User: How does a small protein grip a site where greasy and aromatic side chains lie right beside charged ones? The target is a transposase from Streptomycetaceae, possibly just one domain of it, and the design is a 91-residue minibinder.

Target: MTITDTTQTVYDRISPELKAQLISMIREDFWPELTDDQGERGIRQVTAFLAVAASTTERMTPSLRVDLFWHALVLHTRHYAELCDTLGGFIHHTPDRGSGHSPADGRVAMLRTAEMIRSAGFDVDPEFWPVNGAADCTQSYAGCSDSPVAK

Starting binder: NRKPVNIDNLNPLEYKFHLAKMALKALIGNGALPSLSEEEKRELVERIKDAGPEDIKEVAEEVLSLADFSLLFSEDIAREAEDLIYAYLYQ

Predicted structure:
């Protein structure tokens, strides 16, 4: 098996035009200071997340920053549906509408997810998985379910 | 209301507010509002961009009144998009 095989990574299945649209959408509404490099790295992280999600029935919880890229991708609805078809089935994004979960519970789930991604052979970018800094502000958003079996 | 967001310090209500704006604009971009001309779409997008927390529900109701979710690519993605919008606008 070599890099010249016709198999593409999930990241490579997203066109340059769609990558630019994702970055523009996030800059406009959430992250005006997002650089092109940060945008590219965010897309690499969310596509790694989706690749692992397609390979397991275990629940995966993204960080807030990864979740933002996931939302942006879902909202390009045709492209997301087509991407999921290449992964073997639709990967649902389930917003966490519940309350009562502690920030520590959300942080543990997120850290477990980052470890699953690392164990699958992907780089885990510390800027997009802030293990020391994310726990206190948005744990409800990091509780989104991704399991295809759940739907 | 176009003020910059501090991605490192978003509280849940701020996150939902900005997701709502992003989702509403995406509905327009995905062709779910077929009755609008391209100029009307651009004007509505600007109104969404300018909406503050006090205005967003009224703008969202106008967008949703014009939206036809059956025009989205598939039933799975239409349900996902509708669920995202309702989770962030009406909670």
């Amino acid at each position: 098996m070599t890099i010249t095989d016709t198999t593409q990574t999930v990241y490579d299945r997203i066109s340059p035009e769609l990558k630019a649209q994702l970055i523009s959408m996030i800059r406009e509404d959430f992250w005006p200071e997002l650089t092109d490099d940060q945008g590219e790295r965010g897309i690499r992280q969310v596509t790694a997340f989706l690749a692992v999600a397609a390979s397991t029935t275990e629940r995966m919880t993204p960080s807030l920053r990864v979740d933002l890229f996931w939302h942006a991708l879902v909202l390009h609805t045709r492209h997301y549906a087509e991407l999921c078809d290449t992964l073997g089935g639709f990967i649902h994004h389930t917003p966490d509408r519940g309350s009562g979960h502690s920030p520590a519970d959300g942080r543990v789930a997120m850290l477990r997810t980052a470890e699953m991604i690392r164990s699958a052979g992907f780089d885990v970018d510390p800027e997009f998985w802030p293990v020391n800094g994310a726990a206190d502000c948005t744990q409800s958003y990091a509780g989104c379910s991704d399991s295809p079996v759940a739907k | 209301n176009r003020k910059p967001v501090n991605i490192d310090n978003l509280n849940p209500l701020e996150y939902k507010f900005h997701l709502a704006k992003m989702a509403l604009k995406a509905l327009i971009g995905n062709g779910a509002l077929p009755s609008l001309s391209e100029e009307e779409k651009r004007e509505l997008v600007e109104r969404i961009k300018d909406a503050g927390p006090e205005d967003i529900k009224e703008v969202a109701e106008e967008v949703l009144s014009l939206a036809d979710f059956s025009l989205l690519f598939s039933e799975d993605i239409a349900r996902e998009a509708e669920d995202l919008i309702y989770a962030y606008l009406y909670q």

Expert: It has to cover the nonpolar surface while leaving the charges with water or a suitable partner. Here the binder's opening loop and first helix lie across target F30, H71 and L75, next to the target's acidic E28 and D29, and its fourth helix reaches target Y80, F90 and H92. All the structures and shifts in binding discussed here are computed, with none measured. Each variant is compared with the reference, the best design so far.

User: What's D to N at position 83 likely to do to binding?

Expert: Likely nothing, according to the prediction. Binder D83 sits in the fourth helix without a lasting contact to the target, and the neutral amide makes none either.

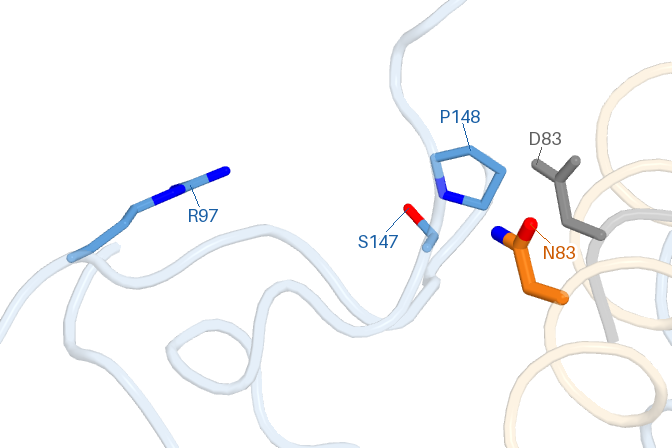
D to N at position 83, with the old side chain gray, the new one orange, and target R97, S147 and P148 blue. Dashes in these pictures mark polar contacts in a single prediction; the description keeps to bonds found in a majority of the models.

User: Does M to K at position 22 cost us anything in binding?

Expert: Yes, a great deal of predicted binding is lost. From the first helix, binder M22 nestles among target M25, D29, F30, H71 and L75. With lysine, the binder cannot be placed reliably, so its contacts are unknown. Burying a charge in that largely nonpolar pocket is probably too costly.

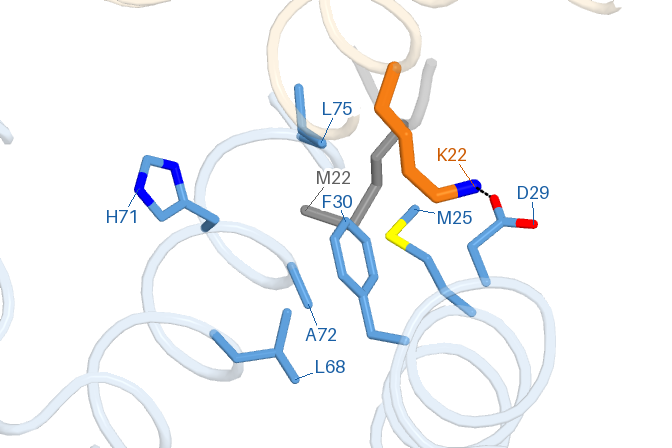
M to K at position 22, among target M25, F30, H71 and L75.

User: Does H to N at position 18 reduce binding?

Expert: No, modelled binding holds. Binder H18, in the first helix, leans on target F30 and hydrogen bonds to the backbone of target D29. Asparagine keeps only the F30 contact, suggesting that the bond is dispensable.

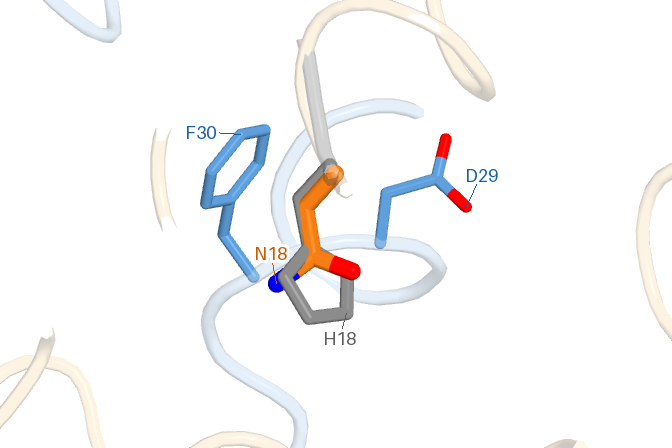
H to N at position 18, beside target D29 and F30.

User: In your opinion, does H to Y at position 18 push affinity up or down?

Expert: Neither direction, the prediction suggests. Tyrosine also rests on target F30 without the backbone bond. Elsewhere, binder I7 gains contacts with target R65 and L68, while binder K25 loses its salt bridge to target E28 and binder N30 its packing against target T77.

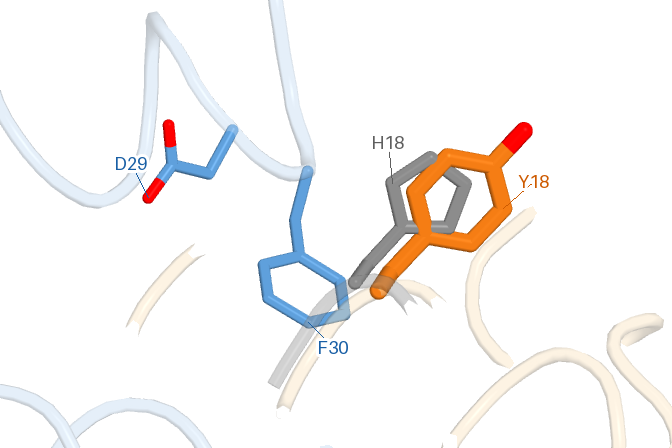
H to Y at position 18, beside target D29 and F30.

User: Which better describes the variant with L to I at position 19: a stronger binder than the reference, or a weaker one?

Expert: Neither; it is predicted to bind equivalently. Both isomers reach from the first helix to target F30 and H71. The binder shifts, bringing its P4 against target P32 and its I7 against target R65, to no net benefit.

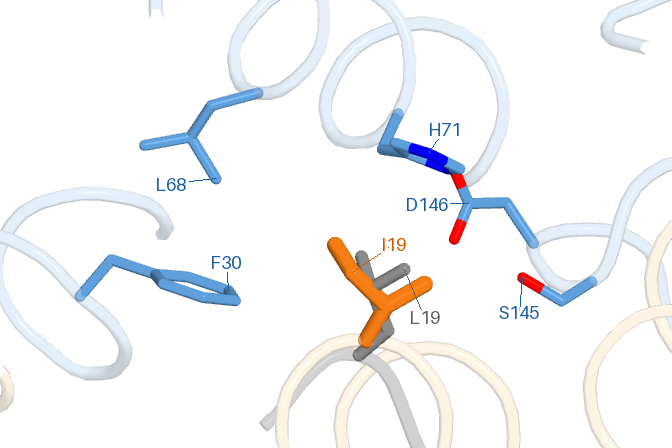
L to I at position 19, near target F30, L68 and H71.

User: What's K to R at position 49 likely to do?

Expert: No effect on binding is expected. Binder K49, in the second helix, forms a salt bridge with target E28, whereas arginine finds no stable partner. That bridge seems to contribute little.

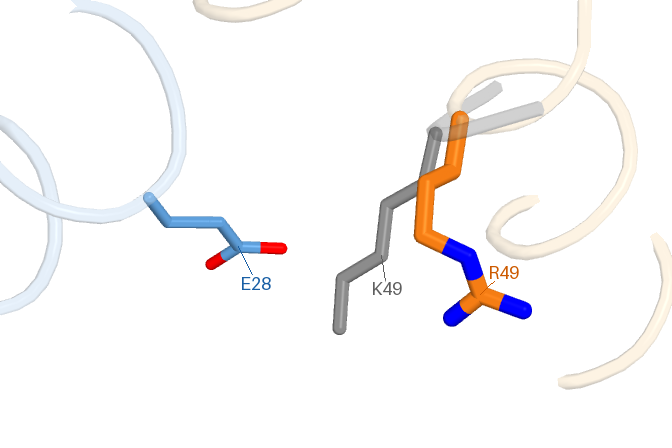
K to R at position 49, near target E28.

User: Does M to Y at position 22 cost us any binding?

Expert: Yes, computed binding drops. Tyrosine keeps target M25, F30 and L75 and adds A72, but gives up D29 and H71. The binder shifts, and despite new contacts from its opening loop, its L10 leaves target F30 and its K25 leaves target E28. A rigid ring probably fits this pocket less well than flexible methionine.

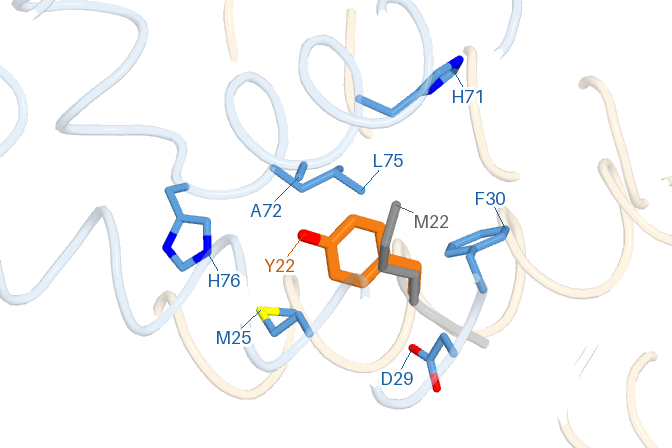
M to Y at position 22, among target M25, F30, H71, A72 and L75.

User: Does F to P at position 73 reduce binding?

Expert: No, it greatly increases predicted binding, and this variant becomes the reference. Binder F73, in the loop before the fourth helix, lies against target R78 and A81; proline meets target T77 and R78. The binder resettles, with its I7 reaching target R65 and its D76 reaching target H92. The compact proline ring may stiffen the loop and let the helix seat better, though the contacts alone don't explain so large a gain.

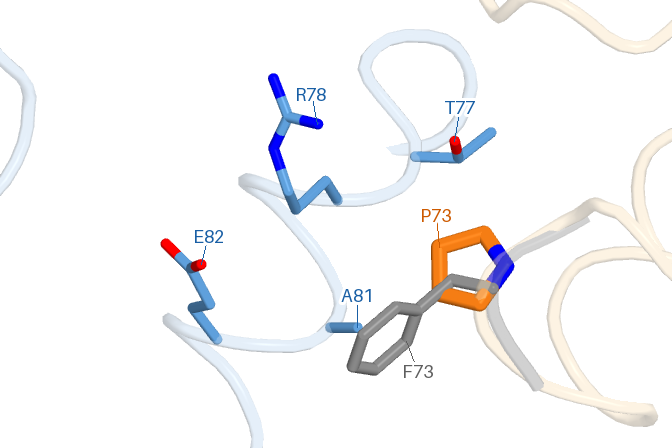
F to P at position 73, beside target T77, R78 and A81.

User: What's your view on K to D at position 49: affinity up or down?

Expert: Down, as modelled. Lysine touches target E28 and pairs with its charge, while aspartate puts a negative charge near both target E28 and D29. Since arginine drops the bridge harmlessly, repulsion is the likelier cause.

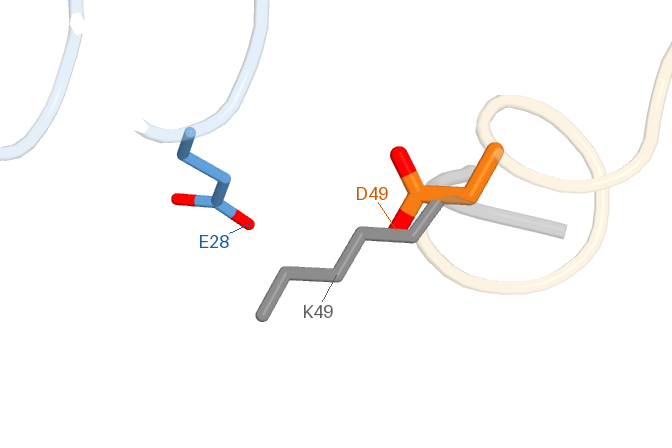
K to D at position 49, near target E28.

User: Is the variant with L to I at position 84 a stronger binder than the reference, or a weaker one?

Expert: A stronger one by prediction, so it is the new reference, with P73 retained. Both side chains reach from the fourth helix to target H71 and L75. Binder Y15 gains a hydrogen bond to the backbone of target L68, while binder I7 leaves target R65. The different branching may adjust the fit, but the local contacts give no clear reason.

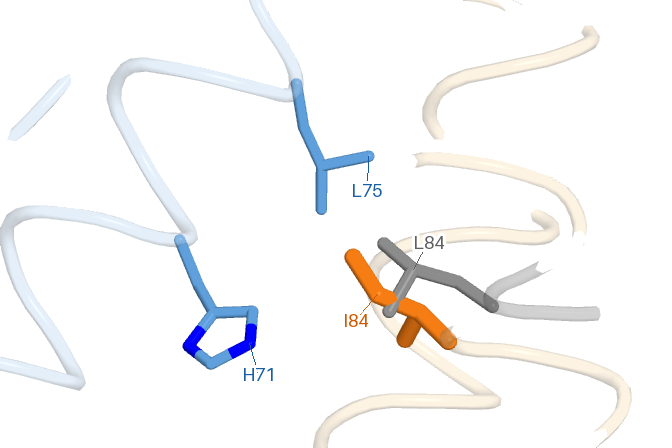
L to I at position 84, beside target H71 and L75.

User: What's E to L at position 82 likely to do to binding?

Expert: Likely nothing, as computed. Neither side chain at this fourth-helix position engages the target steadily, so leucine apparently has no target surface to cover.

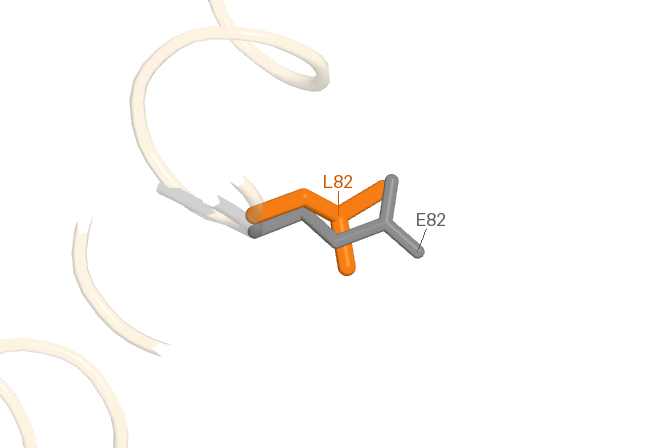
E to L at position 82, with no target residue near enough to draw.

User: Does K to N at position 25 cost us anything?

Expert: Yes, predicted binding is lost. Binder K25, in the first helix, forms salt bridges with target E28 and D29. Short, neutral asparagine holds neither, and renewed contact between binder I7 and target R65 doesn't compensate. A positive charge that reaches this acidic pair appears to matter.

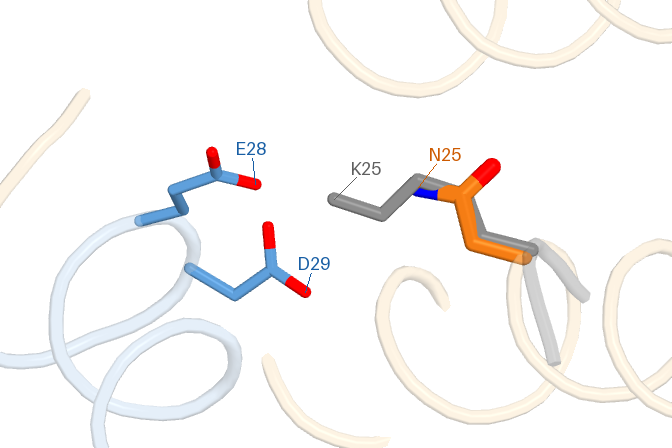
K to N at position 25, facing target E28 and D29.

User: Does A to I at position 81 reduce binding?

Expert: No, it increases modelled binding, and I81 joins P73 and I84 in the reference. From the fourth helix, alanine only grazes target L75, whereas isoleucine presses against it, plausibly filling a nonpolar gap. Binder I84 gives up its own contact with that leucine, and binder D76 and E80 gain hydrogen bonds to target H92.

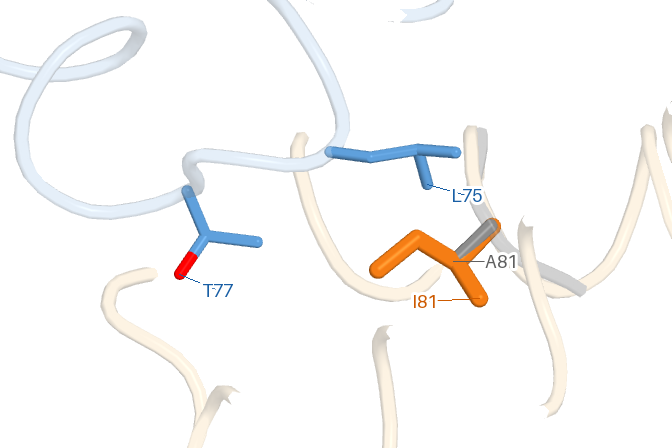
A to I at position 81, near target L75 and T77.

User: Would you say D to S at position 8 pushes affinity up or down?

Expert: Neither way, by the prediction. In the binder's opening loop, the salt bridge from D8 to target R65 becomes a hydrogen bond from serine, which seems to serve equally well.

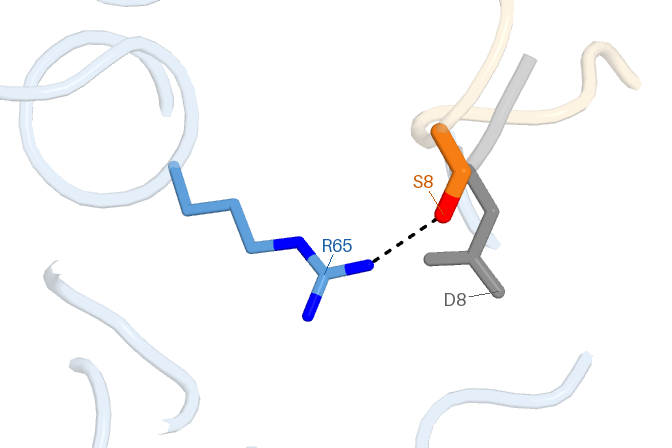
D to S at position 8, beside target R65.

User: Which describes R to E at position 79 better: stronger than the reference, or weaker?

Expert: Neither; computed binding is about the same. Binder R79, in the fourth helix, has no persistent target contact, and glutamate merely brushes target H92. The position is probably too peripheral for its charge to count.

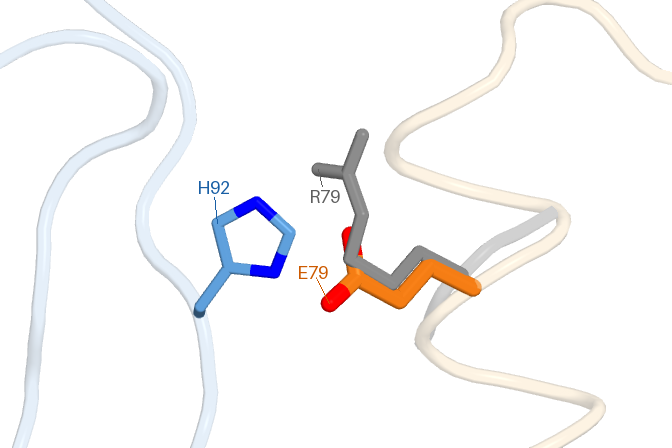
R to E at position 79, near target H92.

User: What's M to V at position 22 likely to do to binding?

Expert: It is expected to diminish it. Valine still meets target M25, D29, F30 and L75 but misses H71. Binder L10, A23 and K25 also lose their respective contacts with target F30, L75 and E28. Being nonpolar seems insufficient here without methionine's reach.

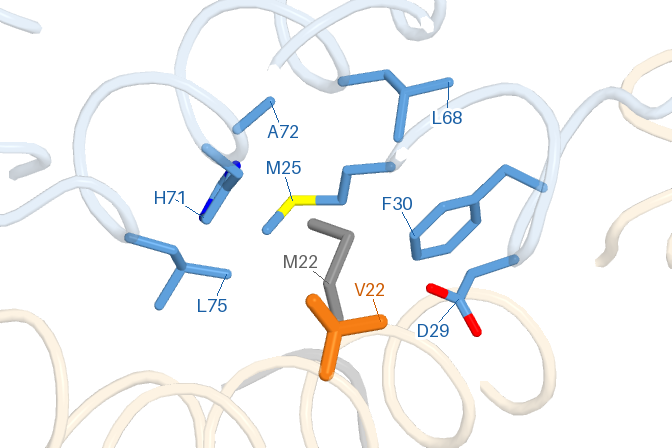
M to V at position 22, among target M25, F30, H71 and L75.

User: Does D to E at position 76 cost us any binding?

Expert: No cost is predicted; binding holds. Both acids lie against target F90 and H92 from the fourth helix. Glutamate loses the hydrogen bond to target H92, and binder E80 loses one to target H93, so neither bond looks essential.

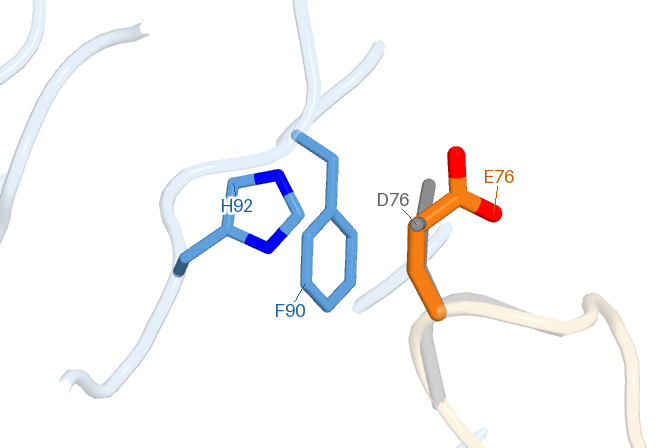
D to E at position 76, beside target F90 and H92.

User: Which design comes out best overall?

Expert: The one combining F to P at position 73, A to I at position 81 and L to I at position 84. It is predicted to bind far better than the starting design, and its interface is modelled with confidence.

Final binder: NRKPVNIDNLNPLEYKFHLAKMALKALIGNGALPSLSEEEKRELVERIKDAGPEDIKEVAEEVLSLADFSLLPSEDIAREIEDIIYAYLYQ

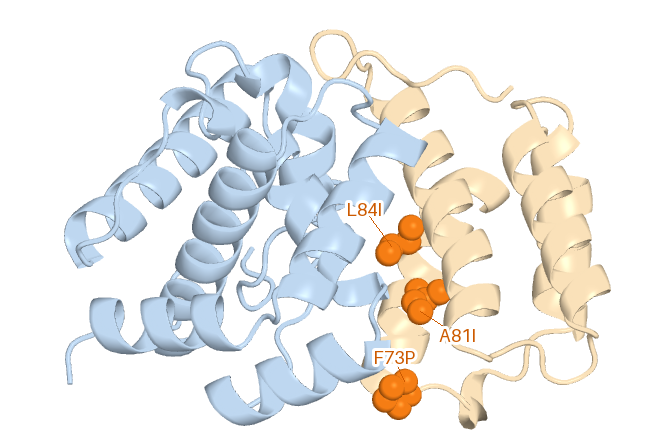
The whole final complex, with the target pale blue, the binder pale orange and the side chains that differ from the start as orange spheres.

User: So what does this target want from a binder?

Expert: The predictions favor closely fitted nonpolar cover over target F30, H71 and L75. On the binder, that means long, flexible methionine at 22 and isoleucine at 81 and 84, with either leucine or isoleucine at 19. They also favor proline at 73, against target T77 and R78, and a positive side chain, lysine, at 25, facing target E28 and D29. Binder Y15, N30, I77 and E80 add packing or hydrogen bonds, though no variant tests them.

Binder positions 8, 18, 76, 79, 82 and 83 tolerate the changes tried, without predicted gain. What the predictions disfavor is a charged, bulky aromatic or short side chain at 22, a short neutral one at 25, and an acid at 49, next to the target's own acidic pair.